# Editing an antibody Fv against the tail terminator

The tail terminator presents a site where acidic side chains lie among hydrophobic ones. The chemical problem is to cover the nonpolar surface without stripping water from charged groups and leaving them unpaired.

Target sequence: MTDIKARERSAERKEFLGALLTTAIEGGVNYWAQVVEYKWDCDEPYAVLVDCEEAEEDEPERLLVDLDVIARGINKIASGEVGFYNMGYEGDSNTRMLVLNRTNGTDDRLGDYDALDADAVVQVGLFGEIVFG

Starting Fv: VH: QVQLQQSGPRLVRPSQTLSLTCAISGDSITRARLAWSWIRQSPSRGLEWLGRTTVGNRWRNYYAVSVKSRITVNPDTSRNQFTLQLNSVTPEDTALYYCAREKLRPFNHYYIDYWGQGTLVTVSS VL: QSALTQPASVSGSPGQSITISCTGTSSDIGRYDSASWYQQHPDKAPKVLLYDVSKRASGVSSRFSGSKSGNTASLTISGLQAEDQADYHCSSDAGDNLLVFGGGTKLTVL

Structure prediction before any mutation:
Amino acid sequence: MTDIKARERSAERKEFLGALLTTAIEGGVNYWAQVVEYKWDCDEPYAVLVDCEEAEEDEPERLLVDLDVIARGINKIASGEVGFYNMGYEGDSNTRMLVLNRTNGTDDRLGDYDALDADAVVQVGLFGEIVFG
Amino acid sequence: QVQLQQSGPRLVRPSQTLSLTCAISGDSITRARLAWSWIRQSPSRGLEWLGRTTVGNRWRNYYAVSVKSRITVNPDTSRNQFTLQLNSVTPEDTALYYCAREKLRPFNHYYIDYWGQGTLVTVSS
Amino acid sequence: QSALTQPASVSGSPGQSITISCTGTSSDIGRYDSASWYQQHPDKAPKVLLYDVSKRASGVSSRFSGSKSGNTASLTISGLQAEDQADYHCSSDAGDNLLVFGGGTKLTVL
Repeated sequence: MTDIKARERSAERKEFLGALLTTAIEGGVNYWAQVVEYKWDCDEPYAVLVDCEEAEEDEPERLLVDLDVIARGINKIASGEVGFYNMGYEGDSNTRMLVLNRTNGTDDRLGDYDALDADAVVQVGLFGEIVFG
Repeated sequence: QVQLQQSGPRLVRPSQTLSLTCAISGDSITRARLAWSWIRQSPSRGLEWLGRTTVGNRWRNYYAVSVKSRITVNPDTSRNQFTLQLNSVTPEDTALYYCAREKLRPFNHYYIDYWGQGTLVTVSS
Repeated sequence: QSALTQPASVSGSPGQSITISCTGTSSDIGRYDSASWYQQHPDKAPKVLLYDVSKRASGVSSRFSGSKSGNTASLTISGLQAEDQADYHCSSDAGDNLLVFGGGTKLTVL
């Protein structure tokens, strides 16, 4: 059991992670997930997704996407633990996401992120891998 | 209805390669959030998970340490099936072999939601 | 030599509750909420009962429940019935995308 409480995120970090979350939910995940709950205009935004392949089941699994999921996803992509490629950008996608992650999006000289990047962040945060697309 | 149908030889000689096939019906081998695995069972060892192959933006393989040097799990998307190859077998590889479907859970772990019927493979001269 | 330790056998009478333990380490059961349980009748393939420690697979009776404390996961069967007589296997994520099983437990309903 850990007795070390996680430190509160800075406002800048929360804003960056929140923007990734909203970009994913509003533009990135629709091809594989149905959004069944979504709260975006608060201090702790989140969404609940259902895999489209499970949507017609009696009790489909509810997948929570909160700032912890987003942080886990972008940290794994930025570290190179999970390989990632977005055809919409020149150069190495993991390096671009590393720079954005380190600077909370303020350094976008290698490019900003888009909905495809945000979707990848959600999938890696949820599953540890990019499993759709 | 998902079904996993196994096939392959039931007798294999020591030092040869054990090869088994699992044909999938009612599902697609490329369906997201799934993995395809092999498990074996013997009276002395119980159930042993051998390894899986997963679909993602590329196929990835994960193998149990005990067999990692000898095992390959291969998908065949054109036939909607996957295979087990276990090289350099000995009589200790005699077991009831199952193929299985695994479902990916949040936080990157799996459980087995469908099992094949089992194939008893004897390794003997 | 299984990675997870289960009792070799347990027994109970119809209508009673029994619990089967599955003990691992801080690197598997203790680290992940991934314990799963499989029921296997003689000459049949196993079938999933529980996953994610306590979630029941589709069609599984609420008589089957699961819990975890520390490095030990537990399967509890309430209202024991004759058809519950089977082998029960636990499994857990063991890190690095690997899965491990317990040694199995033979349940006898007397």

All structures and outcomes described here are computed from models of the complex, not measured. Residues are numbered sequentially along each chain, not by an antibody convention. The starting Fv, which has no reliably predicted pose, is the initial running best.

## Heavy-chain R31H, L104R and P106N

Combining R31H in CDR-H1 with L104R and P106N in CDR-H3 is computed to be unfavorable. An arginine effectively moves between loops, but neither Fv is placed reliably enough for contacts to explain the result.

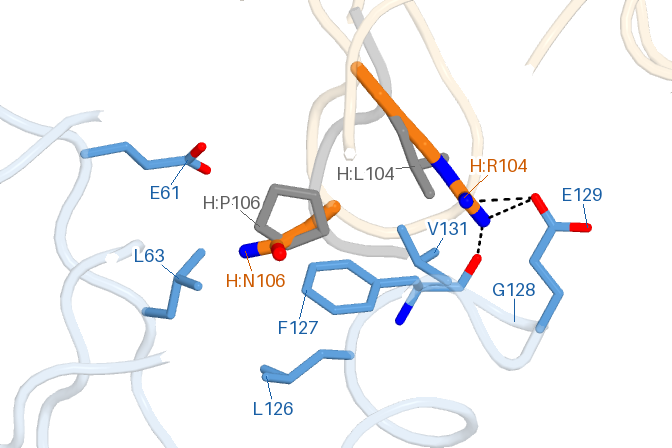
Heavy-chain L104R and P106N near target E61, L63 and F127, with old side chains gray, new ones orange and target residues blue. Each close-up shows one of several predicted models, with close polar atoms joined by dashes; some don't hold up in repeat predictions, and the text doesn't count them.

## Heavy-chain A32W and R33L

The calculation disfavors A32W with R33L. CDR-H1 becomes more hydrophobic and loses a positive charge, while the pose remains uncertain.

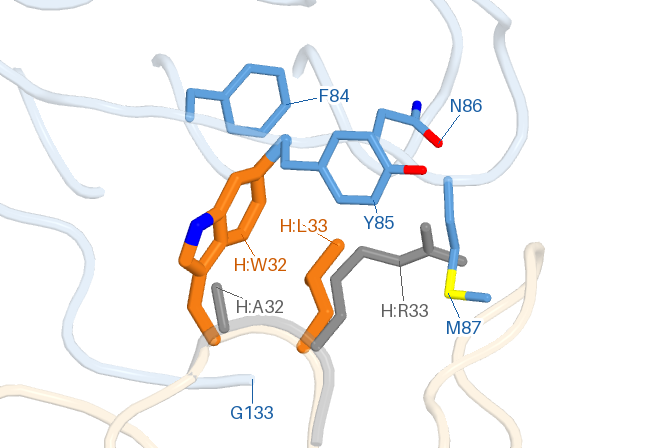
Heavy-chain A32W and R33L near target F84, Y85 and M87, with the old binder superposed on the new pose.

## Heavy-chain R33E

With R33E, the modelled interface deteriorates. A carboxylate plausibly suits an acidic target less well than arginine, although no dependable pose supports that inference.

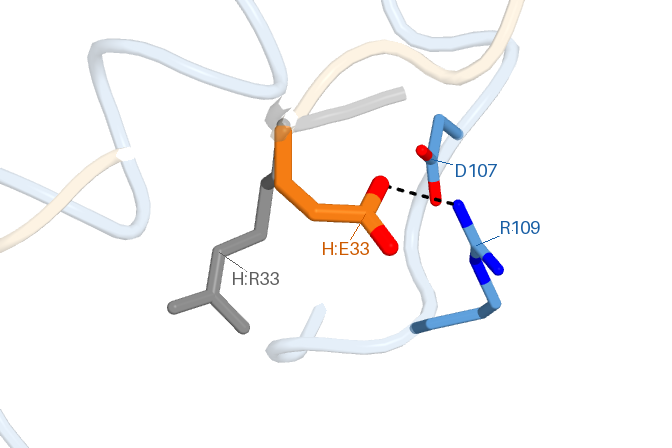
Heavy-chain R33E near target D107 and R109, with the old binder superposed on the new pose.

## Heavy-chain R31G

R31G is computed to be unfavorable. It removes a cationic side chain and loosens the backbone, but the placement stays unresolved, leaving no contacts to interpret.

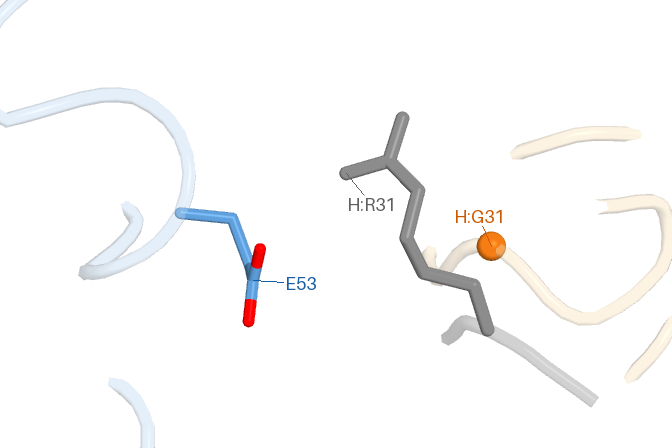
Heavy-chain R31G beside target E53.

## Heavy-chain K103R

K103R is favored by the calculation and gives the new running best. A confident pose emerges, in which this CDR-H3 arginine forms a salt bridge with target E54, a helical residue. Since the charge is unchanged, the advantage probably lies in the longer reach and planar guanidinium group, which can offer a carboxylate paired hydrogen bonds.

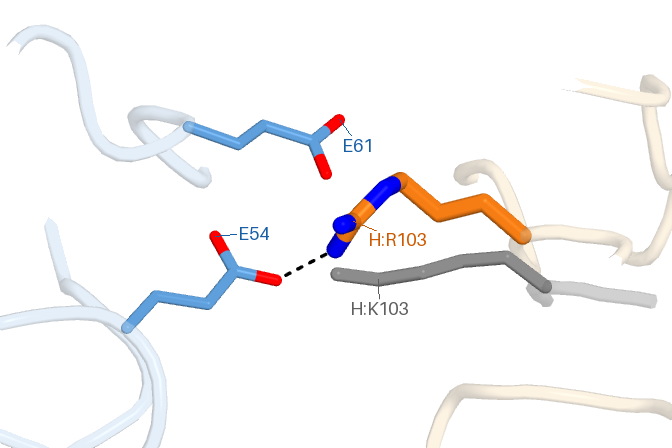
Heavy-chain K103R with target E54 and E61.

## Heavy-chain R33Y, R103T and L104I

The modelled interface deteriorates sharply under R33Y, R103T and L104I, and the pose becomes uncertain. In the running best, heavy-chain R33 pairs with target D51, E54 and E61 and rests against target F127 and F132. Heavy-chain R103 pairs with target E54, and heavy-chain L104 contacts target F127. Ionic and nonpolar contacts are disturbed together, so no single edit can be blamed.

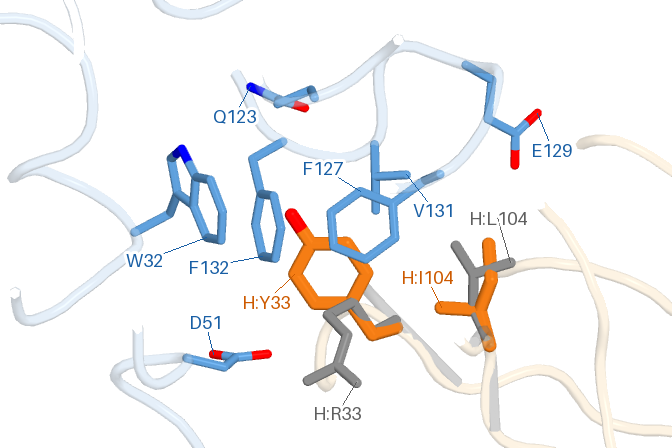
Heavy-chain R33Y and L104I near target D51, F127 and F132, with the variant superposed on the earlier pose.

## Heavy-chain L104T

L104T is computed to be strongly unfavorable. Leucine lies against target F127, whereas the design with the shorter, more polar threonine has no reliable pose. This hydrophobic contact appears to help seat CDR-H3.

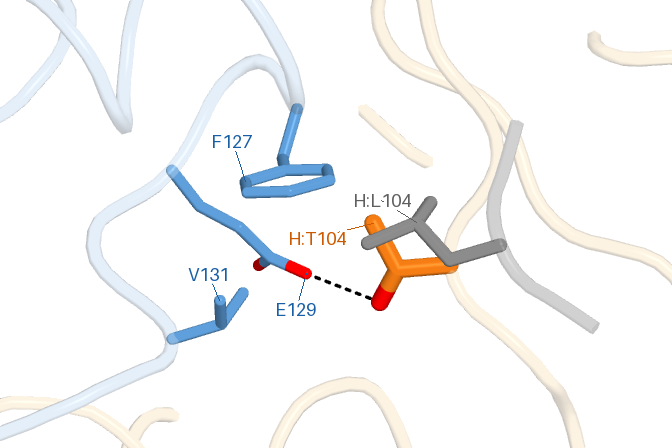
Heavy-chain L104T with target F127, E129 and V131.

## Heavy-chain N57G and N108D

With N57G and N108D, the modelled interface improves, and both are carried forward. In CDR-H2, heavy-chain N57 grazes target V131, F132 and G133, while glycine grazes only V131. Heavy-chain N108 rests on target F127 and G128, whereas aspartate merely brushes these and L126. Meanwhile, heavy-chain P106 gains packing against target L63. Since neither edited residue makes firmer contact, the benefit may come from the loops settling differently.

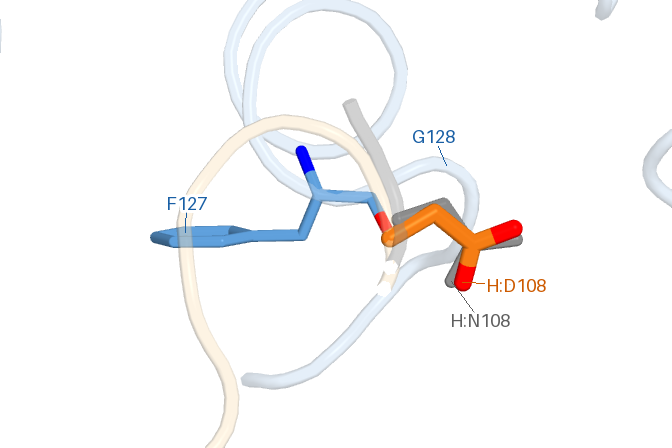
Heavy-chain N108D beside target F127 and G128.

## Heavy-chain G57N, R103K and F107L

The calculation strongly disfavors G57N, R103K and F107L together. Heavy-chain R103 now bridges target E54 and E57, but lysine keeps only E54. Heavy-chain L107 retains the backbone hydrogen bond to target L126 while losing phenylalanine's contact with target R72, and heavy-chain N57 only skims target I130 and G133.

Heavy-chain R31, A32 and R58 also lose their respective contacts with target E57, E53 and I130, suggesting a disturbance that spreads across the loops.

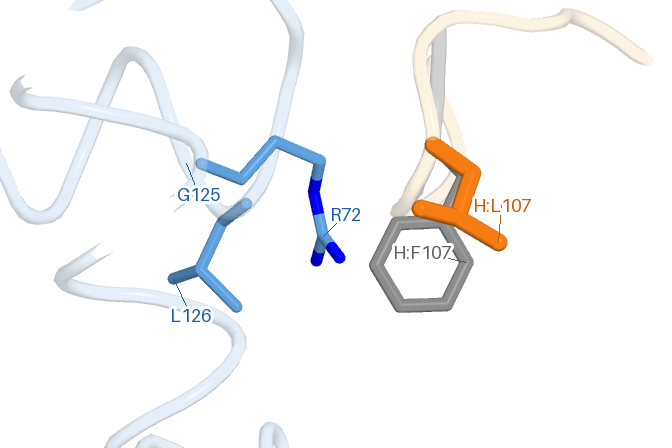
Heavy-chain F107L with target R72, G125 and L126.

## Heavy-chain R58I

R58I is computed to be unfavorable. The CDR-H2 arginine lies against target I130, while isoleucine finds no lasting partner, perhaps because it is too short. Heavy-chain A32 also loses its hydrogen bond to target E53. New contacts from heavy-chain R31 to target E53 and heavy-chain R33 to target V131 evidently do not compensate.

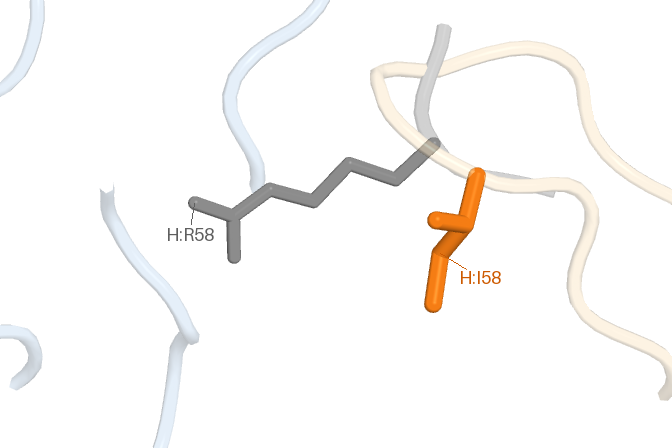
Heavy-chain R58I, with the old binder superposed on the new pose and no target residue near enough to draw.

## Heavy-chain F107L

With F107L alone, the modelled interface deteriorates. Leucine preserves both the packing against target R72 and the backbone hydrogen bond to target L126, and heavy-chain D108 gains packing against target F127. These contacts do not explain the decline.

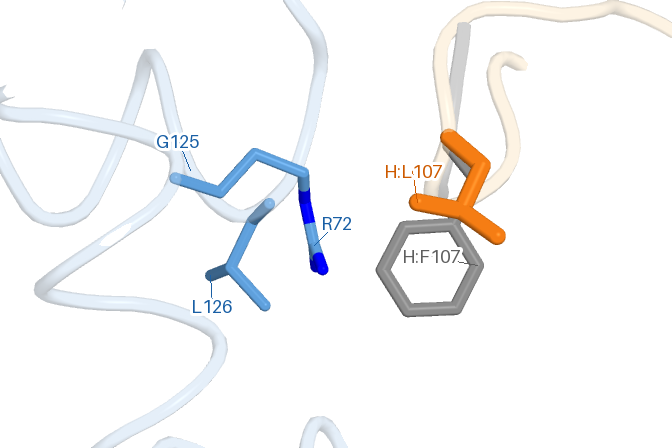
Heavy-chain F107L beside target R72, G125 and L126.

## Heavy-chain R103K, R105L and D108N

R103K, R105L and D108N are jointly disfavored by the calculation. Lysine pairs with target E54 and E61 instead of E54 and E57. Leucine gives up heavy-chain R105's salt bridge to target E61 for glancing contacts, while asparagine regains packing against target F127 and G128. The altered ion pairing may outweigh that packing.

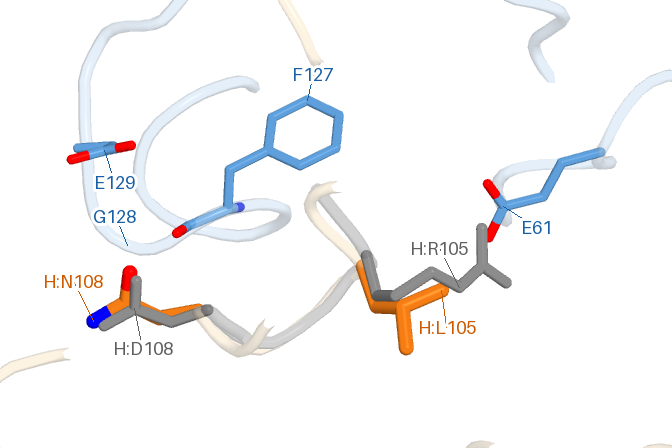
Heavy-chain D108N and R105L with target E61, F127 and G128.

## Heavy-chain L104M and D108V

Together, L104M and D108V are computed to be highly unfavorable. Methionine keeps leucine's contact with target F127 and adds V131, and valine sits more closely on target F127 and G128 than aspartate does. The contacts leave the loss unexplained, but show that added nonpolar contact need not improve a design.

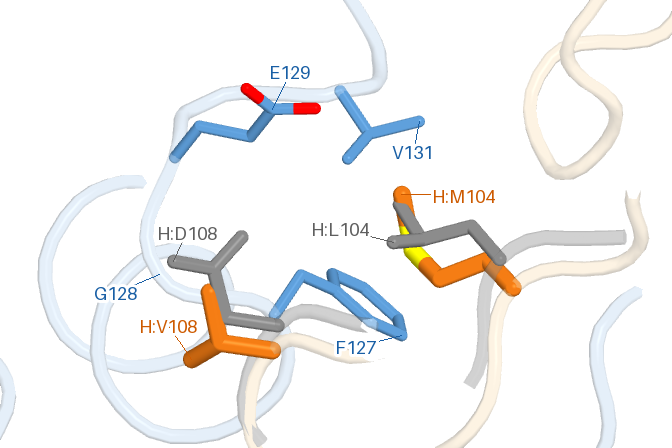
Heavy-chain D108V and L104M near target F127, G128 and V131.

## Heavy-chain R103K and D108N

The modelled interface deteriorates with R103K and D108N. Asparagine again settles against target F127 and G128, but lysine bridges target E54 without E57, and heavy-chain R58 leaves target I130. Every return to lysine loses the E57 bridge, a plausible shared cause, although none isolates that edit.

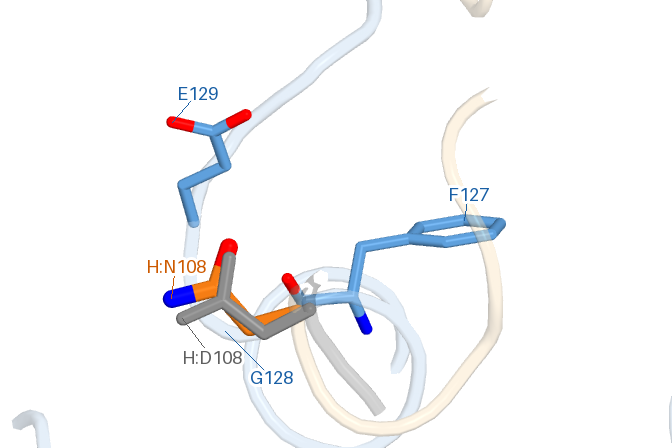
Heavy-chain D108N with target F127, G128 and E129.

## Heavy-chain G57N, R105M and D108P

The combination of G57N, R105M and D108P is computed to be favorable and becomes the running best. Asparagine contacts target V131 more fully than glycine and hydrogen-bonds to the backbone of target G133. Methionine replaces the salt bridge to target E61 with packing, and proline lies against target F127 and G128, which aspartate only brushes.

Elsewhere, light-chain Y51 gains a hydrogen bond to target E61, heavy-chain R31 pairs with target E53, and heavy-chain P106 reaches target L126, although heavy-chain R58 loses its packing against target I130. Proline may stiffen CDR-H3 in a suitable shape, but the credit cannot be divided among the edits.

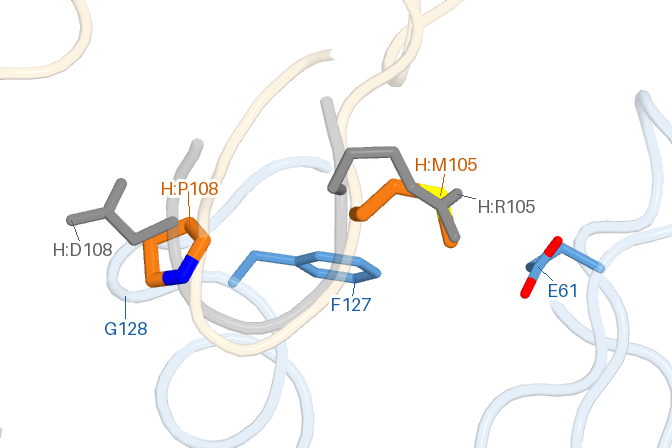
Heavy-chain D108P and R105M with target E61, F127 and G128.

## Heavy-chain R103T

R103T is heavily disfavored by the calculation. Arginine lies along target E54 and pairs with both E54 and E57, whereas threonine holds no stable contact and the pose shifts. A close approach of like charges between light-chain D52 and target E61 disappears, but that relief seems small beside the lost salt bridges.

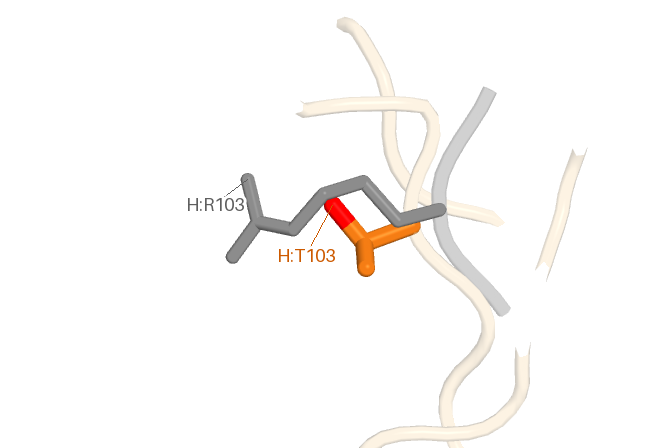
Heavy-chain R103T, with the old binder superposed on the new pose and no target residue within drawing range.

## Heavy-chain F107G

With F107G, the modelled interface improves, and the edit is kept. Glycine gives up the contact with target R72 but preserves the backbone hydrogen bond to target L126, and light-chain D52 no longer crowds target E61. Since leucine here is disfavored in an earlier background, smaller size alone is an unlikely explanation. Glycine's backbone freedom may instead let the loop relax between its flanking prolines.

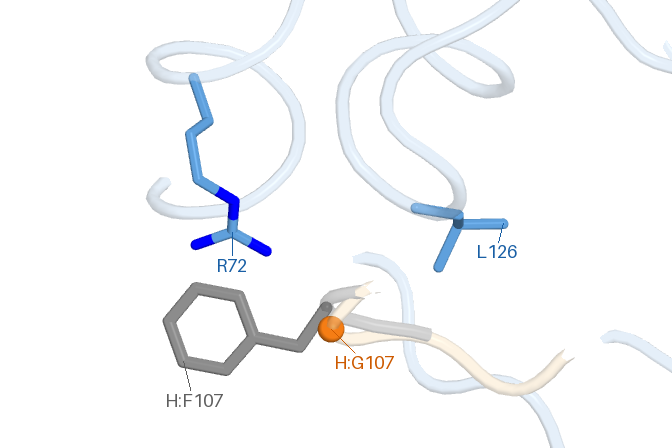
Heavy-chain F107G beside target R72 and L126.

## Heavy-chain K103R, R105M, F107G and N108P together

This last design is the best overall and is computed to be far more favorable than the start, with a confidently predicted interface. It carries K103R, R105M, F107G and N108P, with heavy-chain N57 restored and the light chain unchanged.

Final Fv: VH: QVQLQQSGPRLVRPSQTLSLTCAISGDSITRARLAWSWIRQSPSRGLEWLGRTTVGNRWRNYYAVSVKSRITVNPDTSRNQFTLQLNSVTPEDTALYYCARERLMPGPHYYIDYWGQGTLVTVSS VL: QSALTQPASVSGSPGQSITISCTGTSSDIGRYDSASWYQQHPDKAPKVLLYDVSKRASGVSSRFSGSKSGNTASLTISGLQAEDQADYHCSSDAGDNLLVFGGGTKLTVL

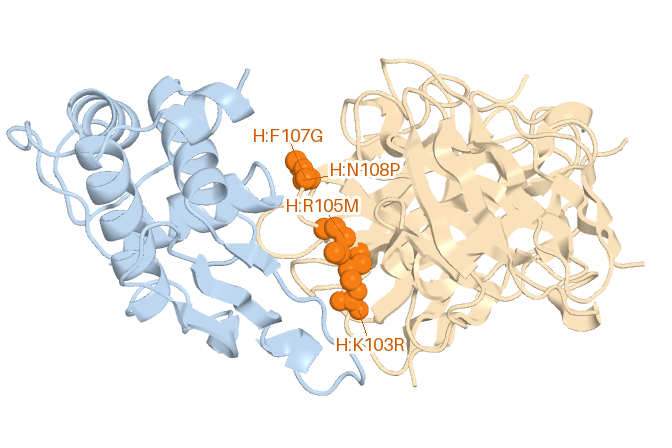
The final complex, with the target pale blue, the binder pale orange and side chains that differ from the start as orange spheres.

## What the target wants from a binder

The predictions favor arginines facing the acidic patch. Heavy-chain R103, paired with target E54 and E57, is the best supported. In the final model, heavy-chain R31 also pairs with target E53 and E57, heavy-chain R33 with target D51 and E54, and the untested heavy-chain R60 with target E129. Heavy-chain R58 hydrogen-bonds to the backbone of target I130.

Around target F127, they favor a closely fitted nonpolar surface formed by heavy-chain L104, P106 and P108, with glycine at heavy-chain position 107 bonding through its backbone to target L126. Target E61 is accommodated by heavy-chain M105 and light-chain Y51, though the M105 and P108 edits are supported only as part of a combination.

The calculations argue against replacing the heavy-chain arginines at 31, 33, 58 or 103, even with lysine at 103. They also disfavor threonine at heavy-chain 104 and leucine at 107, and give no reason to add hydrophobic contact for its own sake.